# A nanobody at a strand edge lined with positive charge

A surface that mixes exposed backbone, hydrocarbon and basic side chains poses a threefold problem. A binder must replace the water around the backbone, cover the nonpolar groups, and accommodate long, flexible arginines and lysines. The DUF4325 domain-containing protein of Photobacterium galatheae presents such a surface, here to a nanobody.

Target sequence: MICFNEPIEITKKFNGLSTREGGAEARKYLLNCLNTENNIIIDLGNINLSPSFADECIGRLVEAIGLDQFRARVKLVNVSVSSRTLLKLVIYQRAKLTS

Starting nanobody: QVQLVESGGGSVQAGGSLRLSCAASGYIDRGQNIGWFRQAPGKEREGVAALLDGGIFRYYADSVKGRFTVSLDNAKNTVYLQMNSLKPEDTALYYCAASDDGIIILNDPDEMDYWGQGTQVTVSA

Structure prediction before any mutation:
């Protein structure tokens, strides 16, 4: 599993990009990367993400490690314009729940 | 007061090279989140390359990987963008940008707190 210095092409690694199950699977993969690397970059492929996938993959990742750790260790790239708003929403909502 | 001043833009033929500089006064000892964006006519501003978290993260857009290199000279408070093997598609206004806070979405210009005025790069066929 190669997680360091190269963006993780999450949209190419997982087929369930519109489902809760796909989002949860992707999140487990990302958490494993964070167990072995201090920092990761996630490539979202410039596709429009569903709310379910965005929340299960990224929102719940924020919930699992906290906003401070998320800001310090996780970067997102190739985020479509519509997905930027969605991701900011799920990140902020999950961060509020953990405070 | 943070000021970002770009230089080094110009016209070059395809296959050529240019080096852009971003002098970052007043940004010393901050989060070291600084990078390059570009905007071609009729297109949205896009992230090109960045040094984040004091250089721990290095980011390159797919369109420039292997051709562009971002670097930092701490003594001069200057970030460089070395652009090799230039293509007409690289023609754009190039901006230096920086943030006081950790950046989450690297290709989102709204994450940046400070912007330079830009330097034009024109690559002819």
């Amino acid at each position: 599993m190669i997680c360091f210095n190269e963006p993780i092409e999450i949209t190419k690694k997982f087929n369930g990009l519109s489902t809760r199950e796909g989002g949860a699977e992707a999140r487990k993969y990302l958490l494993n990367c964070l167990n072995t690397e201090n920092n990761i970059i996630i490539d979202l492929g410039n596709i429009n993400l569903s709310p379910s996938f965005a929340d299960e993959c990224i929102g719940r990742l924020v919930e699992a490690i906290g906003l401070d750790q998320f800001r310090a260790r996780v970067k997102l790239v190739n985020v479509s314009v519509s997905s930027r708003t969605l991701l900011k929403l799920v990140i902020y909502q999950r961060a509020k729940l953990t405070s | 007061q943070v000021q970002l001043v770009e230089s080094g833009g110009g016209s070059v033929q395809a296959g050529g090279s240019l080096r852009l500089s971003c002098a970052a006064s007043g940004y010393i000892d901050r989060g070291q989140n600084i990078g390059w964006f570009r905007q071609a006519p009729g297109k949205e501003r896009e992230g090109v390359a960045a040094l984040l978290d004091g250089g721990i993260f290095r980011y390159y857009a797919d369109s420039v990987k292997g051709r562009f290199t971002v670097s930092l000279d701490n003594a001069k408070n200057t970030v460089y963008l070395q652009m090799n093997s230039l293509k007409p598609e690289d023609t754009a206004l190039y901006y230096c940008a920086a943030s006081d806070d950790g950046i989450i979405i690297l290709n989102d210009p709204d994450e940046m707190d400070y912007w330079g005025q830009g330097t034009q790069v024109t690559v002819s066929a």

Residues are numbered sequentially along each chain, not by an antibody scheme. All structures and outcomes here are computed, so experiments might show different effects.

Initially, the binder's CDR3 loop lies along the target's Lys75–Val77 strand, with Ile104 and Leu106 forming backbone hydrogen bonds to the target's Leu76. CDR2 sits alongside. Each design is compared with the incumbent, the best design so far.

## The far end of CDR3 and the CDR2 flank

The binder edits Asn107→Ile + Asp108→Trp are predicted to be strongly deleterious. Asn107 had hydrogen-bonded to the backbone of the target's Val79 and, through its own backbone, to Arg84, while Asp108 formed salt bridges with the target's Arg84 and Lys88. The variant cannot be placed reliably. Hydrophobic groups plausibly suit this polar spot poorly, though the edits cannot be judged separately.

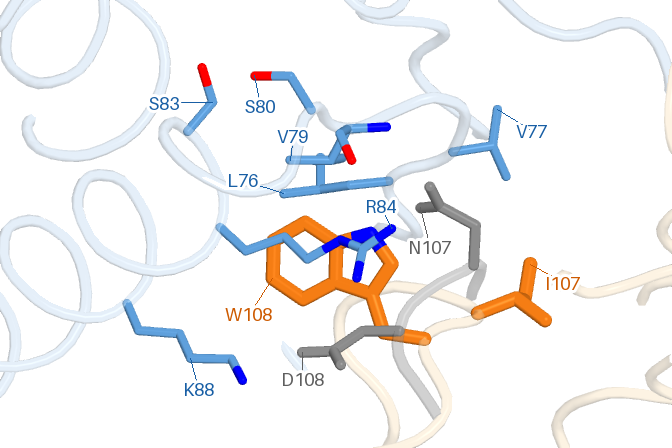
Asn107→Ile + Asp108→Trp, overlaid on the earlier pose near the target's Val79, Arg84 and Lys88, with old side chains gray, new ones orange and target residues blue. In every panel, a dashed line is a polar contact in that particular model; the text follows the consensus of the predictions, so the two can differ.

With Tyr59→Ile in CDR2, the nanobody is predicted to bind more weakly. Tyrosine rested on the target's Val77, and isoleucine reaches both Val77 and Ile41. However, the binder's Asp53 and Phe57 lose contact with the target's Lys75, which suggests that the branched side chain shifts CDR2 at a net cost.

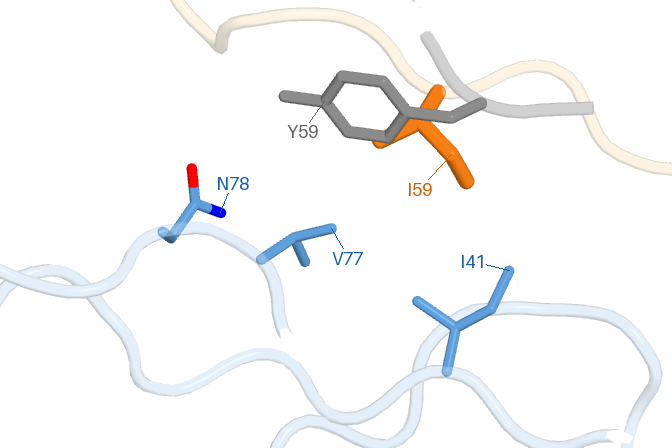
Tyr59→Ile beside the target's Ile41, Val77 and Asn78.

The modelled interface deteriorates sharply with Asp53→Gly + Asn107→Thr. Neither new residue holds a steady contact, so the salt bridge from Asp53 to the target's Lys75 disappears along with the hydrogen bonds of Asn107. The binder's Phe57 also leaves Lys75. CDR2 and CDR3 may be loosened at once.

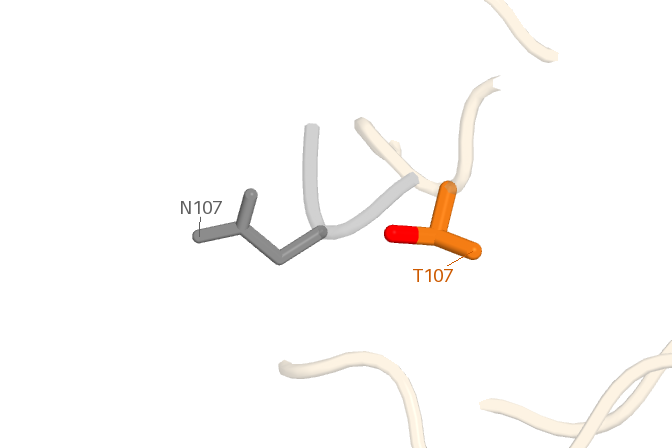
Asn107→Thr, with the old binder overlaid on the new pose and no target residue close enough to be drawn.

Ile105→Pro + Asn107→Leu is predicted to destabilize the complex severely, and no dependable binding mode emerges. The binder's Ile105 had nestled among the target's Leu76, Val79, Arg84 and Lys88. Proline is shorter and could distort the paired backbone on either side, while leucine cannot reproduce asparagine's side-chain hydrogen bonding.

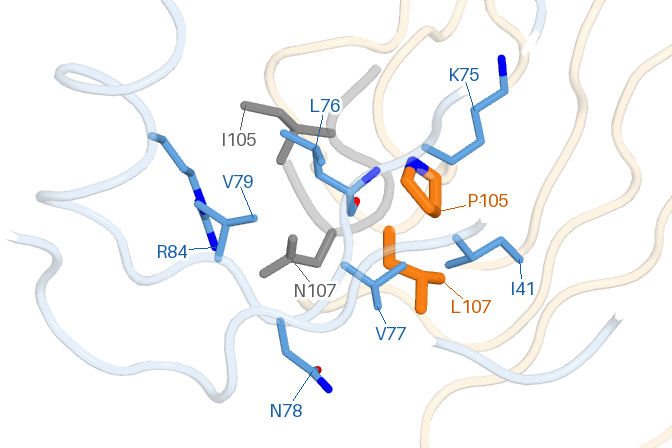
Ile105→Pro + Asn107→Leu, overlaid on the earlier pose along the target's Lys75 to Val79 and Arg84.

Phe57→Tyr + Asp108→Tyr is predicted to bind far more weakly. In CDR2, Phe57 had covered the target's Asn39, Ile41 and Lys75, where an added hydroxyl might be hard to accommodate. The other edit removes the charge facing the target's Arg84 and Lys88. With the pose uncertain, neither explanation can be checked.

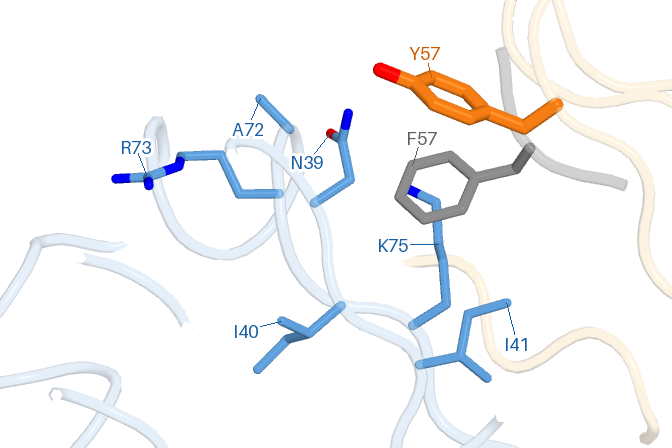
Phe57→Tyr, overlaid on the earlier pose near the target's Asn39, Ile41 and Lys75.

For Tyr59→Lys + Asp108→Arg, the prediction is strongly deleterious, again without a settled pose. Lysine replaces the ring on the target's Val77, and arginine brings positive charge toward the target's Arg84 and Lys88. Repulsion in place of attraction is a likely contributor.

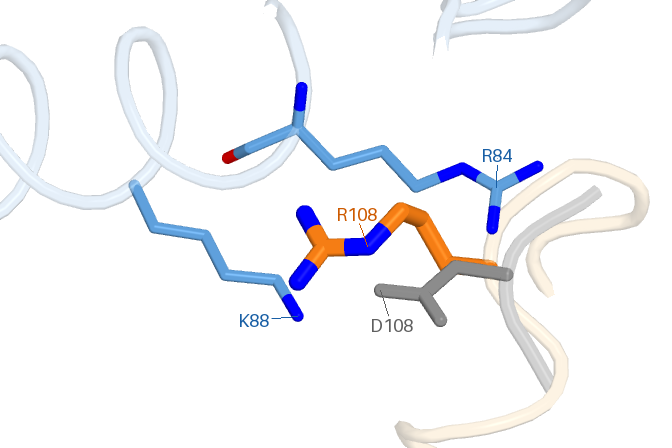
Asp108→Arg, overlaid on the earlier pose beside the target's Arg84 and Lys88.

Phe57→Trp + Asp108→Tyr greatly destabilizes the modelled complex, leaving its geometry unresolved. The larger ring may crowd the target's Ile41 and Lys75. Yet both designs that alter Phe57 so far also give up Asp108, so they say little about which ring the site prefers. The starting nanobody remains the incumbent.

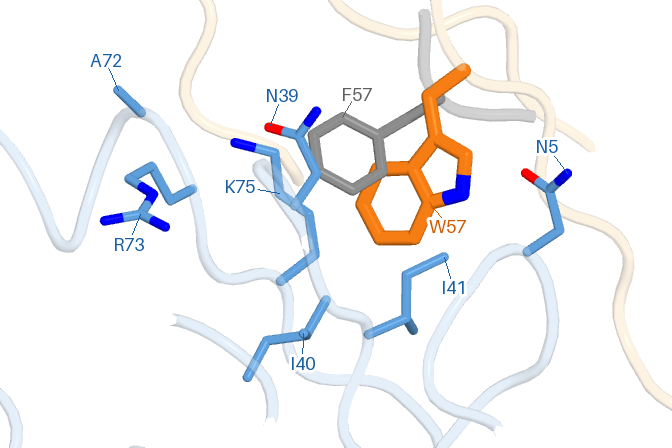
Phe57→Trp, overlaid on the earlier pose near the target's Asn39, Ile41 and Lys75.

## The rim around the target's Arg71 and Lys75

With Ile56→Arg + Gly102→Ser, the modelled interface improves. In CDR2, Ile56 only grazed the target's Asn39, and arginine similarly brushes Ala72. In CDR3, Gly102 made slight contact with the target's Arg71, whereas serine hydrogen-bonds to Lys75. A small polar group suits that amine and may explain the gain, although neither edit is tested alone. Both pass into the new incumbent.

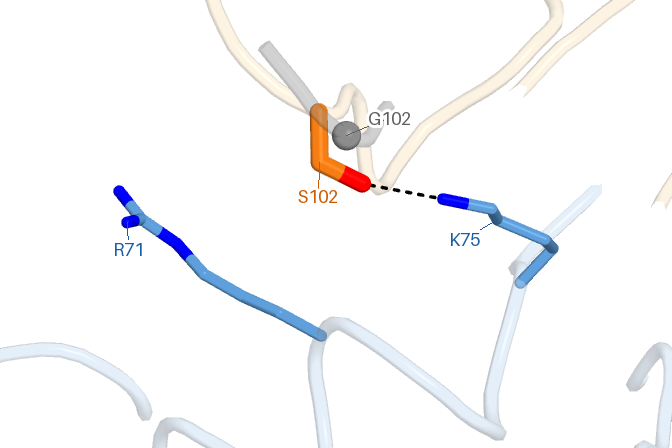
Gly102→Ser beside the target's Arg71 and Lys75.

Tyr59→Glu + Ser102→Lys is predicted to weaken binding greatly, and the variant finds no reliable position. Glutamate sets a charge where the ring met the target's nonpolar Val77. Lysine replaces the serine bonded to the target's Lys75 with a like charge, so both edits look chemically mismatched.

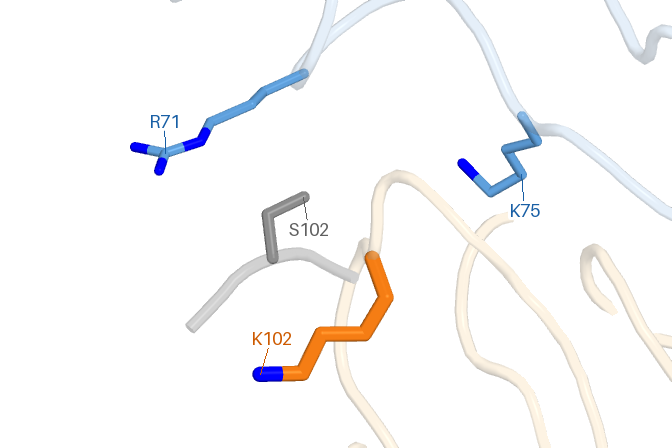
Ser102→Lys beside the target's Arg71 and Lys75.

A large predicted destabilization follows Asp53→Leu + Asp108→Arg. These edits remove the binder's acidic partners for the target's Lys75 and for Arg84 and Lys88. No trustworthy pose remains, consistent with a site that depends on complementary charge.

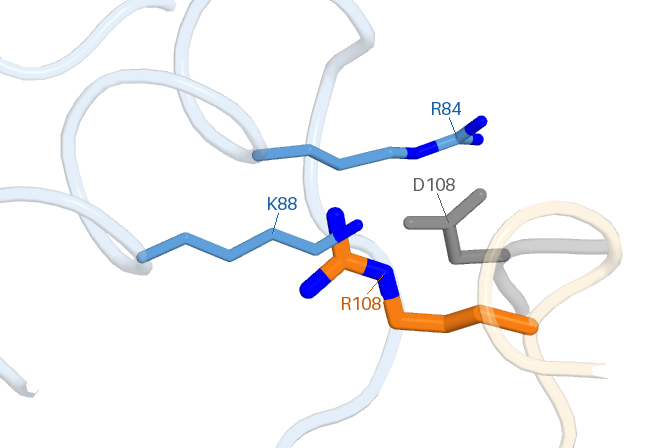
Asp108→Arg, overlaid on the earlier pose near the target's Arg84 and Lys88.

Asp101→Glu + Asn107→Gly, both in CDR3, is predicted to bind more tightly. Asp101 had no lasting contact, but the longer glutamate forms a salt bridge with the target's Arg71. Glycine gives up the incumbent's hydrogen bonds to the backbone of the target's Asn78 and Val79 and only skims Arg84. Elsewhere, the binder's Ser102 bonds to the Arg71 backbone and its Asp110 pairs with Lys88, while its Tyr59 leaves Val77.

Both edits are carried forward, with the credit undivided. Asn107 is evidently dispensable in this setting, so the earlier losses with isoleucine, threonine and leucine may reflect their bulk or their companion edits.

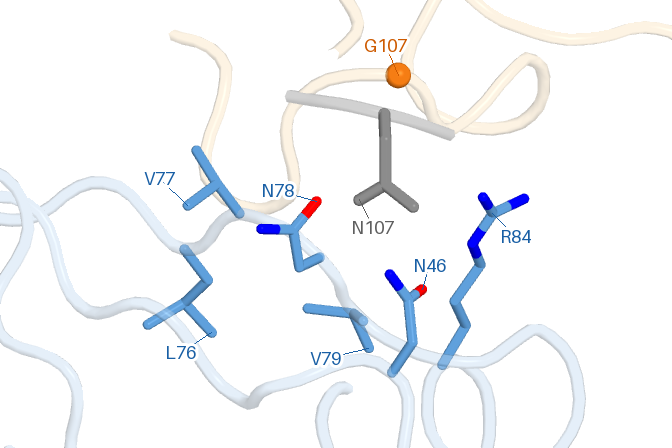
Asn107→Gly near the target's Asn78, Val79 and Arg84.

## The paired strand and its surroundings

Ile103→Ala + Leu106→Met makes the modelled interface deteriorate steeply. Locally, little changes: Ala103 keeps the backbone hydrogen bond to the target's Lys75, and Met106 still lies against Lys75 and Val77 and pairs with Leu76. The binder's Tyr59 regains Val77, and its Glu101 and Gly107 add backbone hydrogen bonds. However, Asp53 and Ser102 lose their bonds to the target's Lys75, and Ser102 its bond to Arg71. The original side chains may help position these neighbors.

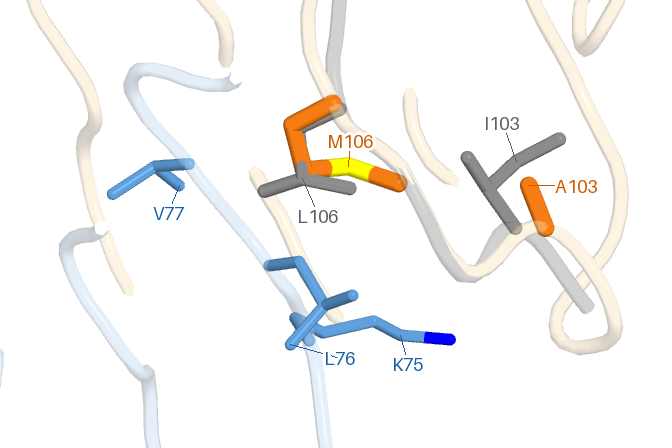
Ile103→Ala + Leu106→Met along the target's Lys75, Leu76 and Val77.

Leu52→Val in CDR2 is predicted to be beneficial. Leucine had no persistent contact and valine only grazes the target's Lys75, so the effect is probably indirect, through the seating of the loop. The binder's Arg56 now hydrogen-bonds to the target's Ala72 backbone, its Tyr59 returns to Val77, and its framework residue Asp62 bonds to Asn78. The salt bridge from Asp110 to the target's Lys88 is lost. This design becomes the incumbent.

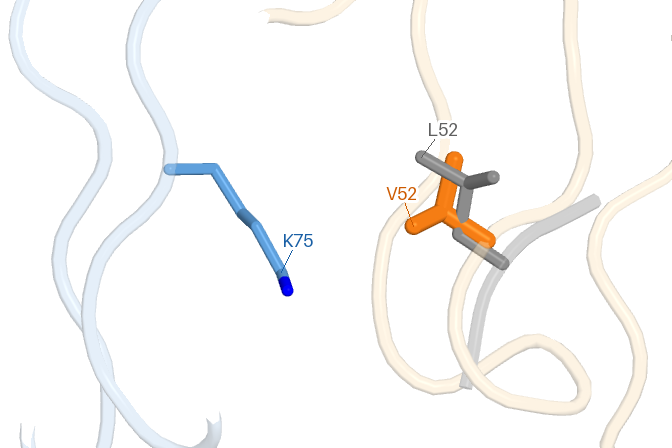
Leu52→Val beside the target's Lys75.

## The Arg84–Lys88 helix and the contacts with Lys75

Tyr59→Phe + Asp108→Glu is predicted to destabilize the complex. Phenylalanine still covers the target's Val77, and glutamate keeps the salt bridge to Arg84 but misses Lys88. The binder's Ile104 moves from the target's Phe70 and Arg71 to Tyr92, and its Asp62 releases Asn78. New contacts from Leu106 to the target's Ile41 and from Asp110 to Arg84 apparently do not compensate.

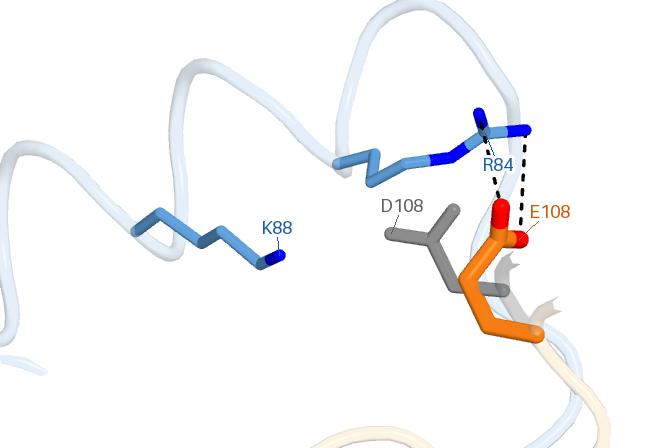
Asp108→Glu facing the target's Arg84 and Lys88.

With Phe57→Leu + Leu106→Arg, predicted binding is much weaker and the pose becomes indeterminate. Both original side chains lay against the target's Lys75, with Phe57 also on Asn39 and Ile41, and Leu106 on Val77. Leucine offers less surface than the ring, and arginine probably fits poorly between a lysine and a valine.

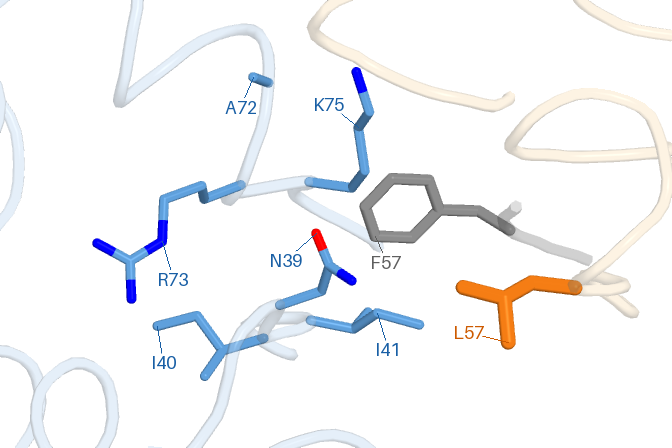
Phe57→Leu, overlaid on the earlier pose near the target's Asn39, Ile41 and Lys75.

Asp53→Arg + Ile105→Leu is predicted to be highly deleterious. Arginine turns the salt bridge with the target's Lys75 into a close approach of like charges. Leu105 retains the target's Val79, Arg84 and Lys88 but loses Leu76. The binder's Arg56, Phe57 and Asp62 also lose contacts, with Ala72, Lys75 and Asn78 respectively. Charge reversal is the likelier cause, though it is not isolated.

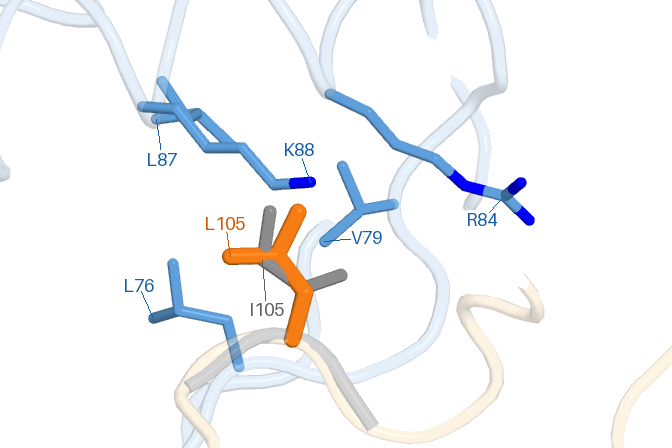
Ile105→Leu among the target's Leu76, Val79, Arg84 and Lys88.

Asp108→Glu alone is predicted to bind more weakly. Once more, the salt bridge to the target's Arg84 survives, while that to Lys88 and the binder's Asp62 bond to Asn78 disappear. The charge is unchanged, so the extra methylene seems to misplace the carboxylate. This edit could therefore account for the earlier loss when it accompanied Tyr59→Phe.

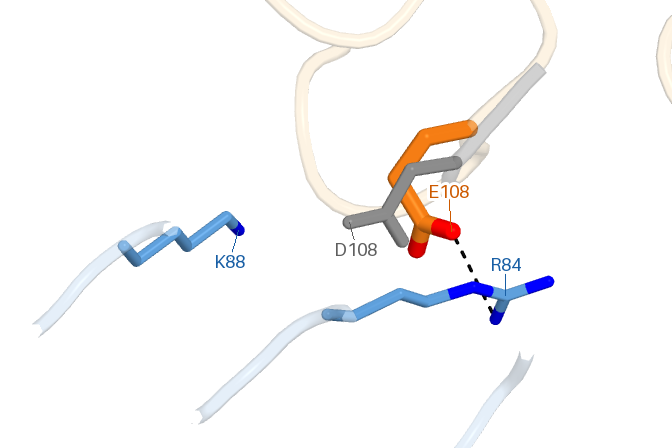
Asp108→Glu beside the target's Arg84 and Lys88.

## The interface as a whole

The best design carries Leu52→Val + Ile56→Arg + Asp101→Glu + Gly102→Ser + Asn107→Gly. It is predicted to bind far more tightly than the starting nanobody, and its interface is modelled with confidence.

Final nanobody: QVQLVESGGGSVQAGGSLRLSCAASGYIDRGQNIGWFRQAPGKEREGVAALVDGGRFRYYADSVKGRFTVSLDNAKNTVYLQMNSLKPEDTALYYCAASDESIIILGDPDEMDYWGQGTQVTVSA

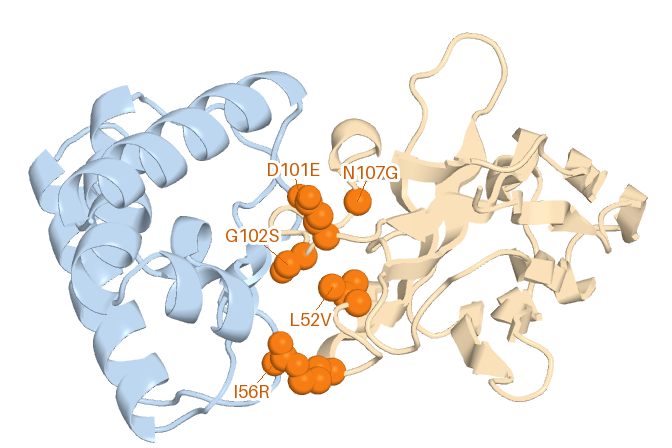
The final complex, with the target pale blue, the binder pale orange and the side chains that differ from the start as orange spheres.

The predictions favor a binder whose CDR3 pairs with the backbone of the target's Leu76 and surrounds it with aliphatic side chains. Ile104 meets the target's Phe70, Arg71, Leu76 and Ile91, Ile105 reaches toward the Arg84–Lys88 helix, and Leu106 covers Lys75 and Val77. Ile103 appears worth keeping too. From CDR2, the aromatic Phe57 and Tyr59 cover the target's Ile41 and Val77.

Around this core, the favored groups complement the target's positive charges: Asp53 and the small, polar Ser102 for Lys75, and aspartate rather than glutamate at binder position 108 for Arg84 and Lys88. At the margins, the models favor Val52 and accept Gly107 and Arg56, which finally bonds to the target's Asn39 and Ala72. Glu101 is retained, but its salt bridge is absent from the final model.

The predictions disfavor designs with positive charge at binder positions 53, 102, 106 or 108, proline within the paired strand, or edits that loosen the hold on the target's Lys75. Most of that evidence comes from paired edits, so it supports the overall pattern more firmly than any single prohibition.